User: The target is the bacterial CRISPR-associated endoribonuclease Cas2.

Target sequence: MYIILIYDICKDENGQKRWNRVFKLCKQYLVHIQKSVFEGEISEADLMILKKSIEKEIKKECDSVIIFKSRNKRWLDKDIMGIEQDDPFMI

Starting minibinder: SPEEENRKNLITGIVYAFALFQAMKASDRKEFEKLKAQFREAVKDDPGNSAIVDDFVSKLSKIMNAGGPKVPNFKKKVIAAMEKLMQALEAS

In silico complex, binder last:
């Protein structure tokens, strides 16, 4: 399965450490493109291991990880880890 | 191959989309406008992808004009636009 993974780490006192840790995890499975963007072929089993490892490192309150999964179809599915704030007033 | 060309389009799309998102978070209007122009240039020879990219950068420009990172649900809105961009580029 081909994926594109991006992550966004919030700027706090430990943000750079989390950024570096997630970077090292992604480098184990994927090809680095630039900044926090990775791509490559990965098995479903390895993707589950990678996702669990990243989840241990991120701050769910403010960090985000987005995984676009390519299929042999005309669309991508996505997985989102971390915060997604909804507008309570329905924008 | 068609699969390889599609991969190149998706990588190009996400690289620019994420760079635009980072410029928006920083409230860096100059970098935002520069990246918009660069993204349009990257797809200028493909009319289908040019239209897809124009729609995407128009959505981000509206968010930026409404207050950028201060807009309610800013991250969610940008991520939703990125998803539609990637879906459209894969289908093109």
């Amino acid at each position: 399965m081909y994926i594109i993974l991006i992550y966004d780490i919030c700027k706090d006192e430990n943000g750079q450490k989390r950024w570096n840790r997630v970077f090292k995890l992604c480098k184990q499975y994927l090809v680095h493109i630039q900044k926090s963007v990775f791509e490559g072929e990965i098995s479903e089993a390895d993707l589950m291991i990678l996702k669990k490892s990243i989840e241990k490192e991120i701050k769910k309150e403010c960090d985000s990880v987005i995984i676009f999964k390519s299929r042999n179809k005309r669309w991508l599915d996505k997985d989102i880890m971390g915060i997604e704030q909804d507008d309570p007033f329905m924008i | 191959s068609p699969e390889e060309e599609n991969r190149k389009n998706l990588i190009t799309g996400i690289v620019y989309a994420f760079a635009l998102f980072q410029a928006m978070k920083a409230s860096d209007r100059k970098e935002f406008e520069k990246l918009k122009a660069q993204f349009r240039e990257a797809v200028k020879d493909d009319p289908g992808n040019s239209a897809i990219v124009d729609d995407f950068v128009s959505k981000l420009s509206k968010i930026m004009n409404a207050g950028g990172p201060k807009v309610p649900n800013f991250k969610k809105k940008v991520i939703a636009a990125m998803e539609k961009l990637m879906q459209a580029l894969e289908a093109s």

All structures and binding outcomes here are computed predictions, not measurements.

Does the binder change Lys25Arg enhance predicted binding?

Expert: No, predicted binding is essentially unaltered. Lys25, on the binder's first helix, forms a salt bridge with target Asp8. Arginine keeps the positive charge and the bridge, although the binder shifts its position. Either basic side chain seems to serve, and the starting sequence remains the working design.

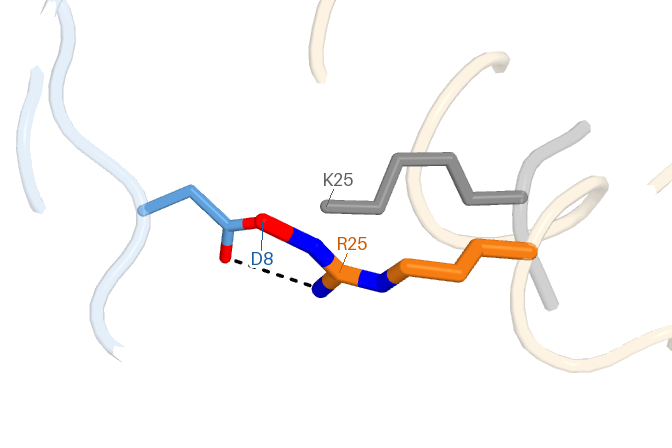
Lys25Arg beside target Asp8, with the old side chain in gray, the new one in orange and target residues in blue. The close-ups each come from a single predicted structure, whose polar contacts are dashed; the text goes by what most predictions agree on, which may be fewer bonds.

User: Is Glu83Asp predicted to outperform the working design?

Expert: No, its predicted performance is on par. Glu83, on the binder's fourth helix, lies against target Lys78 and forms a salt bridge with it. The shorter aspartate loses both interactions and only grazes target Phe68, which suggests that this bridge contributes little overall. Glu83 stays.

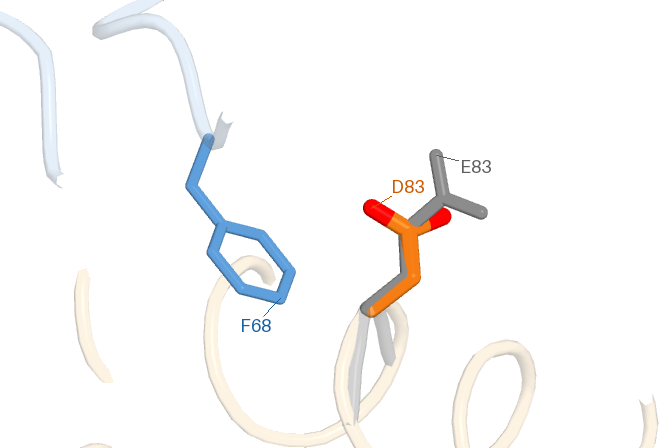
Glu83Asp near target Phe68, with the old binder overlaid on the new pose.

User: Claim: Asn73Thr+Ala91Trp is a better predicted binder than the working design. Agree or disagree?

Expert: Disagree; it is predicted to be about equal. Binder Asn73, in a loop, brushes target Asp86 and Asp87, while threonine makes no lasting contact. On the fourth helix, tryptophan at 91 rests against target Arg74, which alanine scarcely reaches. The added contact brings the pair no net benefit, and neither change is kept.

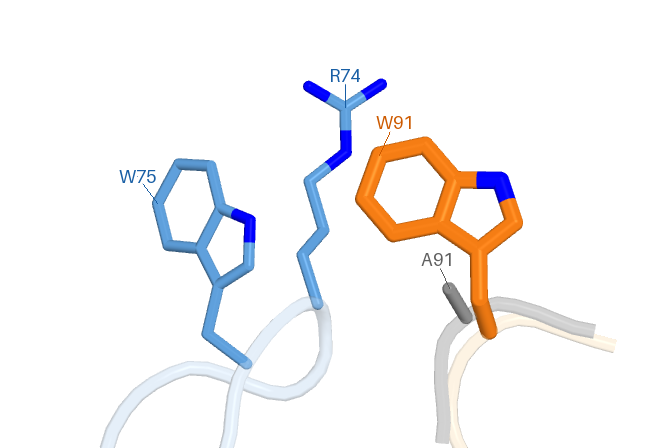
Ala91Trp with target Arg74 and Trp75.

User: What would you anticipate for binding with Lys25Leu?

Expert: A predicted decline. Leucine is uncharged and cannot replace lysine's salt bridge to target Asp8. The variant has no reliable placement on the target, so its contacts are unknown. Since arginine is tolerated here and leucine is not, positive charge probably matters. The working design keeps Lys25.

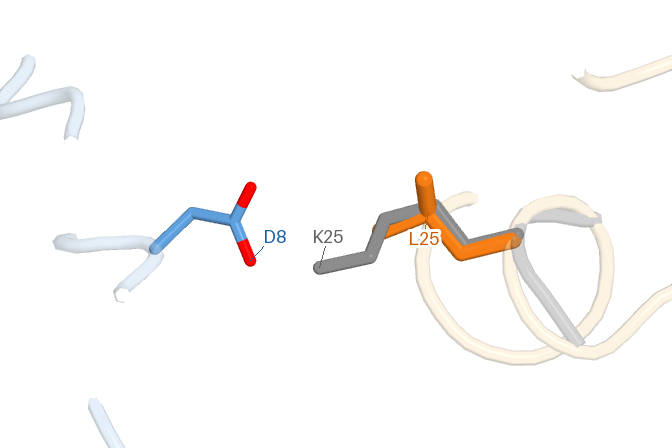
Lys25Leu near target Asp8, with the variant overlaid on the earlier design's pose.

User: Is modelled binding enhanced by Leu10Arg?

Expert: No, modelled binding is diminished. Leu10, on the binder's first helix, makes only light contact with target Ile4, and the arginine variant yields no trustworthy complex to inspect. A long, charged side chain may be hard to accommodate beside this nonpolar part of the target. Leu10 stays.

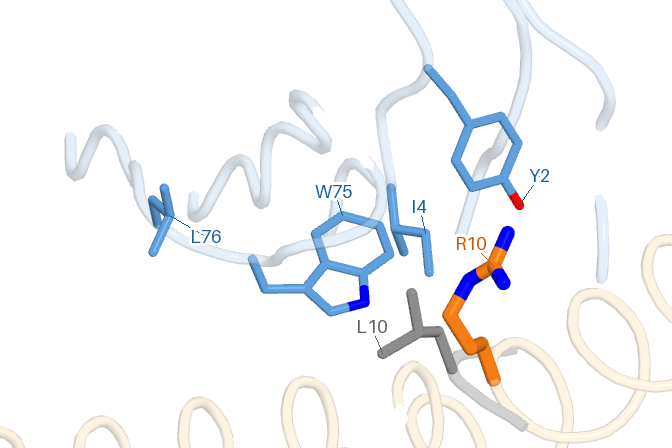
Leu10Arg among target Tyr2, Ile4, Trp75 and Leu76.

User: Is it correct to say that Pro72Asp outperforms the working design in the predictions?

Expert: No, the two are predicted to be on par. Neither proline nor aspartate at this binder loop position touches the target consistently. Elsewhere, binder Glu90 stops resting against target Arg74, at no evident cost. The change is not carried forward.

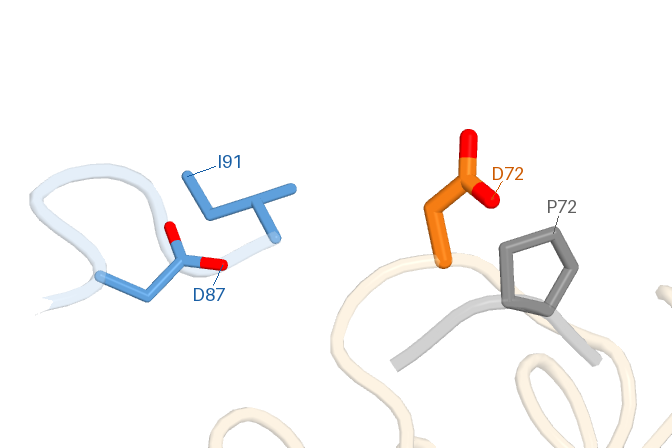
Pro72Asp with target Asp87 and Ile91.

User: Claim: Phe18Tyr+Lys25Arg is predicted to bind better than the working design. Do you agree?

Expert: I disagree; it is predicted to bind worse. In the working design, first-helix Phe18 sits against target Ile6 and Val37, and Lys25 pairs with target Asp8. The variant cannot be placed with confidence. Because Lys25Arg alone is neutral, suspicion falls on the tyrosine, whose hydroxyl may be unwelcome on that hydrophobic patch. Both changes are dropped.

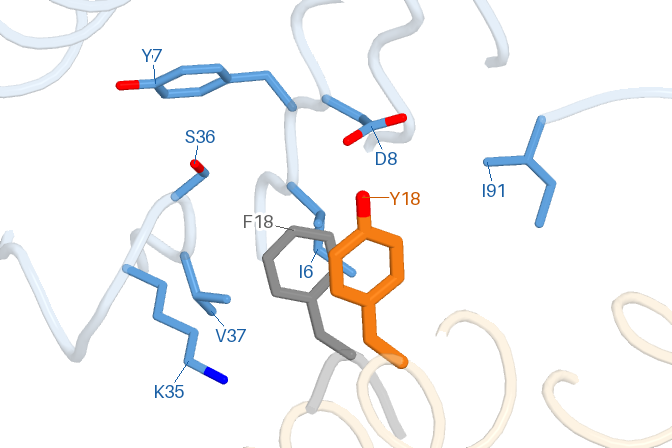
Phe18Tyr with target residues including Ile6, Asp8, Lys35, Ser36 and Val37.

User: What outcome would you expect from Glu90Ala+Ser92Gln?

Expert: A large predicted improvement. Glu90, near the end of the binder's fourth helix, lies against target Arg74 and Trp75 and hydrogen-bonds to Ser70 and the backbone of Trp75 and Leu76. Alanine gives up those bonds and nestles against target Arg74 and Leu76. Binder position 92 has no stable contact before or after.

That makes Ala90 the likelier contributor, though it is not tested alone. Burying a carboxylate may cost more than its hydrogen bonds repay, whereas a small nonpolar group sheds water easily. Both changes enter the working design.

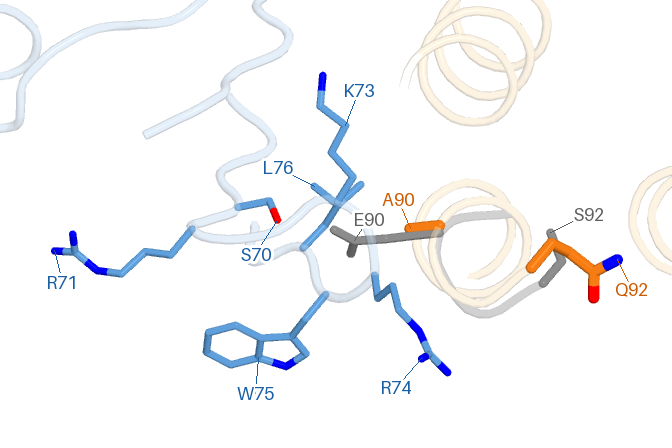
Glu90Ala+Ser92Gln with target Ser70, Arg71, Lys73, Arg74, Trp75 and Leu76.

User: Does Glu3Phe enhance computed binding?

Expert: No, computed binding is essentially unaltered. Glu3, early in the binder's first helix, leans on target Lys73, while phenylalanine meets target Tyr2 instead. This looks like an even exchange, and Glu3 stays.

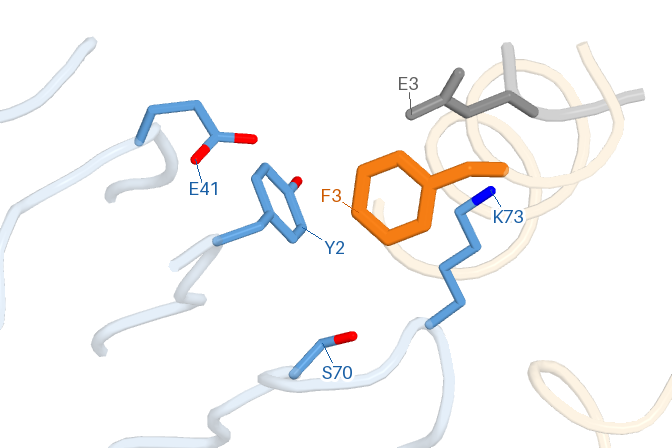
Glu3Phe with target Tyr2, Glu41, Ser70 and Lys73.

User: Would Glu3Val+Gln22His be expected to outperform the working design?

Expert: No, it is predicted to underperform by a wide margin. Valine at binder position 3 loses target Lys73 and only skims Trp75 and Asp79. Further along the same helix, Gln22 hydrogen-bonds to target Asp8, which histidine hardly contacts. Binder Phe18 gains contact with target Lys35, evidently without compensating. As position 3 tolerates phenylalanine, the change at 22 is the more plausible cause, but neither is isolated. Neither is kept.

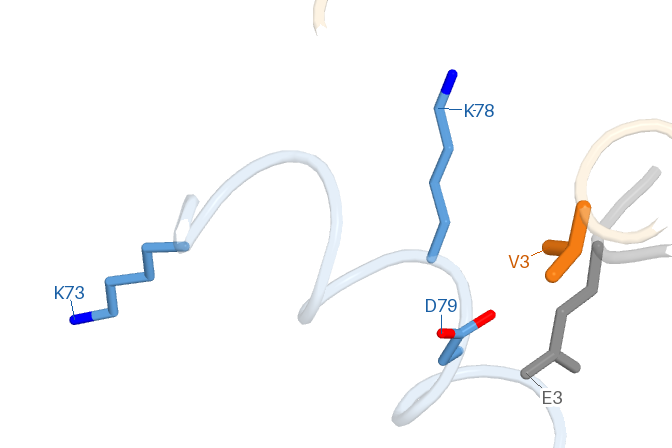
Glu3Val with target Lys73, Lys78 and Asp79.

User: Claim: Phe74Thr+Lys75Gln improves on the working design's predicted binding. Agree or disagree?

Expert: Disagree; predicted binding is far worse. Lys75, on the binder's fourth helix, forms a salt bridge with target Asp8 and hydrogen-bonds to Ser64 and the backbone of Cys62. Neutral glutamine manages only glancing contact with target Ser64 and Glu84. Threonine at 74 loses phenylalanine's faint contact with target Gln85. Binder Phe21 and Glu83 also come away from target Asp8 and Phe68, respectively.

Losing the lysine's polar network is a likely explanation, although removing the bulky Phe74 could also unsettle the binder. Both original residues stay.

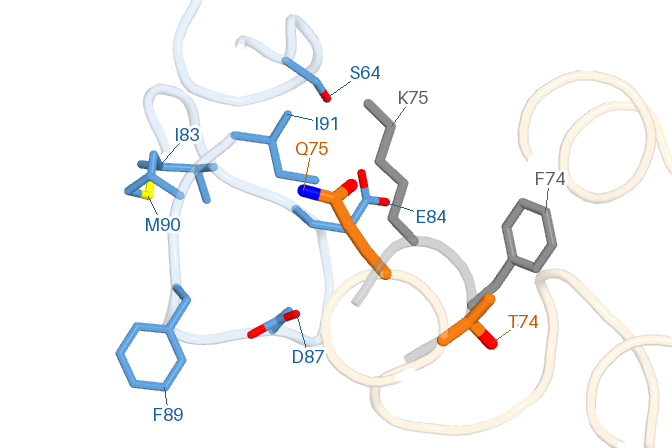
Phe74Thr+Lys75Gln with target residues including Ser64, Ile83 and Glu84.

User: How would you expect binding to respond to Asn73Gly+Ile79Lys?

Expert: With a large predicted decline. In the working design, loop residue Asn73 contacts target Asp86 and hydrogen-bonds to its backbone, while fourth-helix Ile79 rests on target Ile66. No dependable arrangement emerges for the variant. Lysine would bring charge into a hydrophobic contact, and glycine may loosen the loop, but their effects cannot be separated. The pair is set aside.

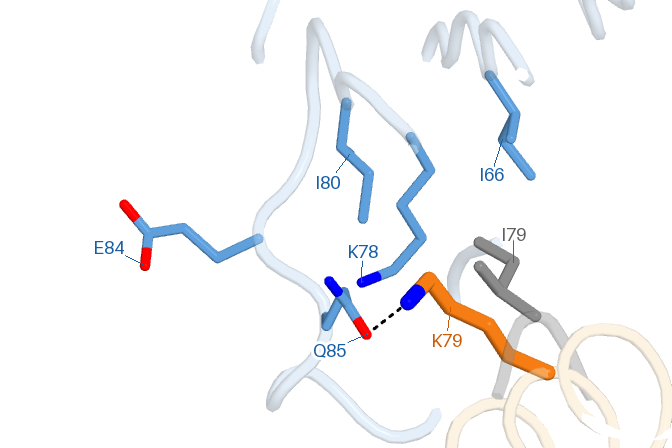
Ile79Lys with target Ile66, Lys78, Ile80, Glu84 and Gln85.

User: Is predicted binding enhanced by Ile11Arg?

Expert: Yes, predicted binding is enhanced. Ile11, on the binder's first helix, lies against target Ile33 and Glu39. Arginine preserves both contacts and adds a salt bridge to Glu39, so its hydrocarbon stem and charged tip appear to suit this mixed surface.

Nearby, binder Arg7 switches its salt bridge from target Glu39 to Glu41, and binder Glu3 comes close to the like-charged Glu41. Binder Gln87 also gains a hydrogen bond to the backbone of target Arg74. Arg11 joins the working design.

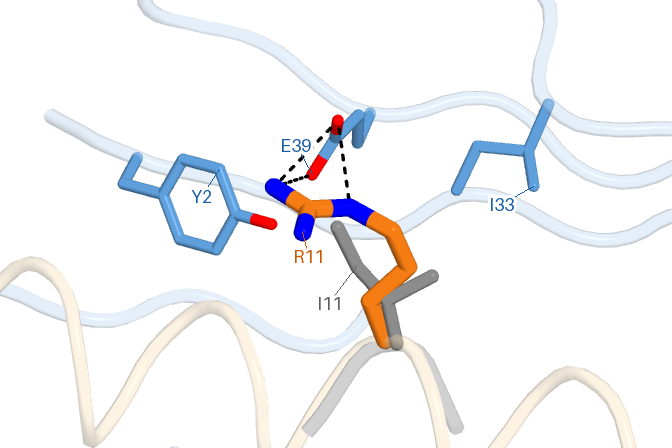
Ile11Arg with target Tyr2, Ile33 and Glu39.

User: Is it correct that Leu10His+Gln87Arg outperforms the working design in modelled binding?

Expert: No, it is modelled to underperform badly. Binder Leu10 now sits against target Leu76. Gln87, on the binder's fourth helix, lies along target Trp75 and hydrogen-bonds to the backbone of Arg74 and Leu76. The variant's placement is too uncertain to read contacts from. A polar residue at 10 may be unfavorable, as Leu10Arg also suggests, but disturbing the backbone bonds could matter as much. Neither change is kept.

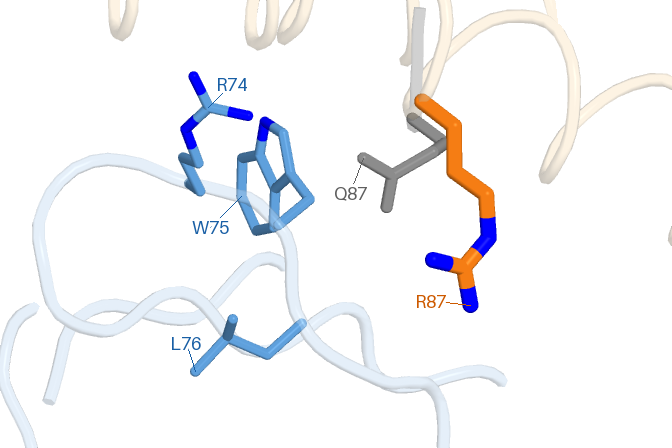
Gln87Arg with target Arg74, Trp75 and Leu76.

User: Claim: Asn6Leu+Glu83Val is a better predicted binder than the working design. Agree or disagree?

Expert: Agree, it is predicted to bind better. Binder position 6, on the first helix, makes no persistent target contact with either residue. At 83, valine keeps glutamate's contacts with target Phe68 and Lys78 but gives up the salt bridge. Binder Gln87 loses its contact with target Trp75 and its bond to the Arg74 backbone.

A nonpolar side chain may better match the Phe68 ring and the stem of Lys78, consistent with Glu83Asp losing the bridge harmlessly. Leu6 could still contribute indirectly. Both changes pass into the working design.

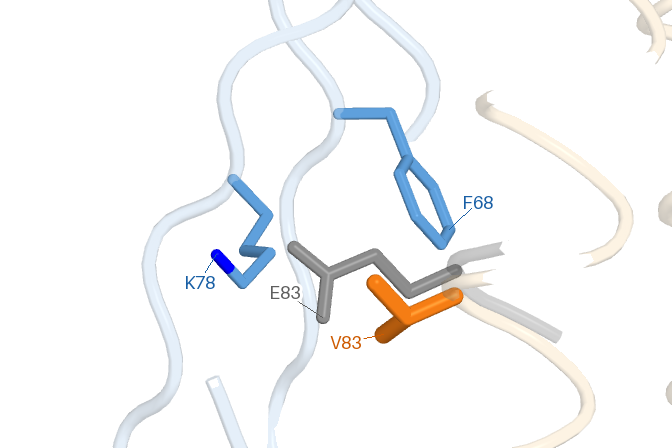
Glu83Val with target Phe68 and Lys78.

User: What would you anticipate from Arg11Tyr+Ala90Ile?

Expert: A steep decline in predicted binding. Tyrosine at 11 retains target Ile33 but loses Glu39, salt bridge included. Isoleucine at 90 meets target Arg74 and Trp75 in place of Leu76. Binder Gln87 loses its bond to the target's Leu76 backbone, while binder Lys76 gains one to the target's Glu84 backbone. Lost charge pairing at 11 and extra bulk at 90 may both contribute. Arg11 and Ala90 stay.

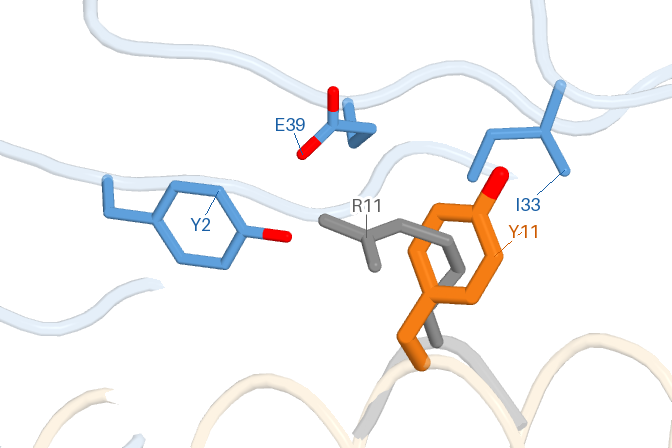
Arg11Tyr with target Tyr2, Ile33 and Glu39.

User: Does Leu10Val+Gln22Tyr enhance predicted binding?

Expert: No, predicted binding is greatly diminished. The shorter valine at 10 contacts target Ile4 instead of Leu76. Binder Gln22 only grazes target Asp8 in the working design, and tyrosine does little more, brushing Asp8 and Ser36. Binder Ala90 gains contact with target Trp75, but Gln87 loses its bond to the target's Leu76 backbone. A looser fit around Leu76 may be involved, though these modest shifts do not fully explain so large a drop. The pair is not kept.

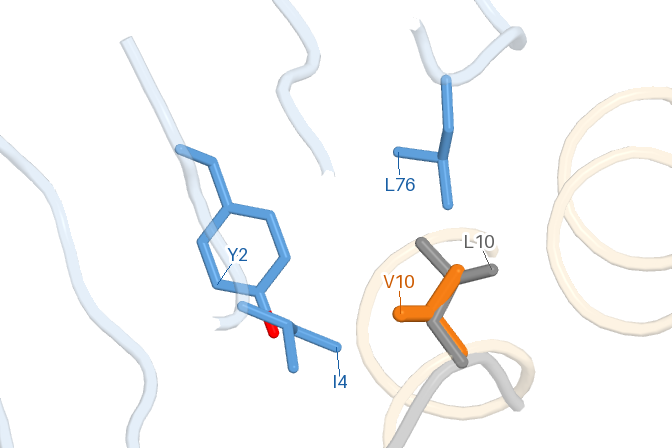
Leu10Val with target Tyr2, Ile4 and Leu76.

User: Which design comes out best overall?

Expert: The one carrying Asn6Leu+Ile11Arg+Glu83Val+Glu90Ala+Ser92Gln. It is predicted to bind far better than the start, and its interface is modelled with confidence.

Final sequence: SPEEELRKNLRTGIVYAFALFQAMKASDRKEFEKLKAQFREAVKDDPGNSAIVDDFVSKLSKIMNAGGPKVPNFKKKVIAAMVKLMQALAAQ

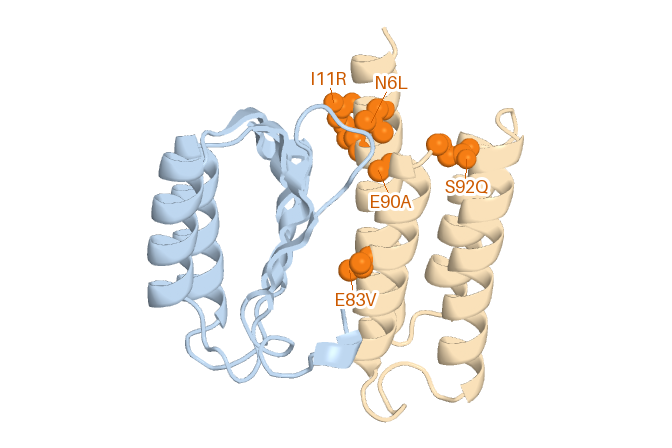
The whole final complex, with the target in pale blue, the binder in pale orange and side chains that differ from the start as orange spheres.

User: What does this target want from a binder?

Expert: The predictions favor a hydrophobic face, built from the binder's first and fourth helices, with positive charges beside it. Binder Ile14 and Phe18 together cover target Ile4, Ile6 and Val37. Binder Ile79 meets target Ile66, Val83 and Met86 meet target Phe68, and Leu10 and Ala90 meet target Leu76. Leucine at 10, a compact nonpolar residue at 83 and a small one at 90 look best, though much of that evidence comes from paired changes.

For the target's acidic residues, the predictions favor basic partners: binder Arg7 for Glu41, Arg11 for Glu39, and Lys75 plus lysine or arginine at 25 for Asp8. They also favor keeping binder Gln22 near target Asp8 and binder Gln87 bonded to the target's Leu76 backbone.

They argue against removing the charge at binder position 25 or introducing one at 10. Less directly, they disfavor uncharged replacements for Arg11 or Lys75, added polarity at 18 or 79, rings at 22 and bulk at 90. The changes tried at 3, 72, 73 and 91 offer no predicted gain.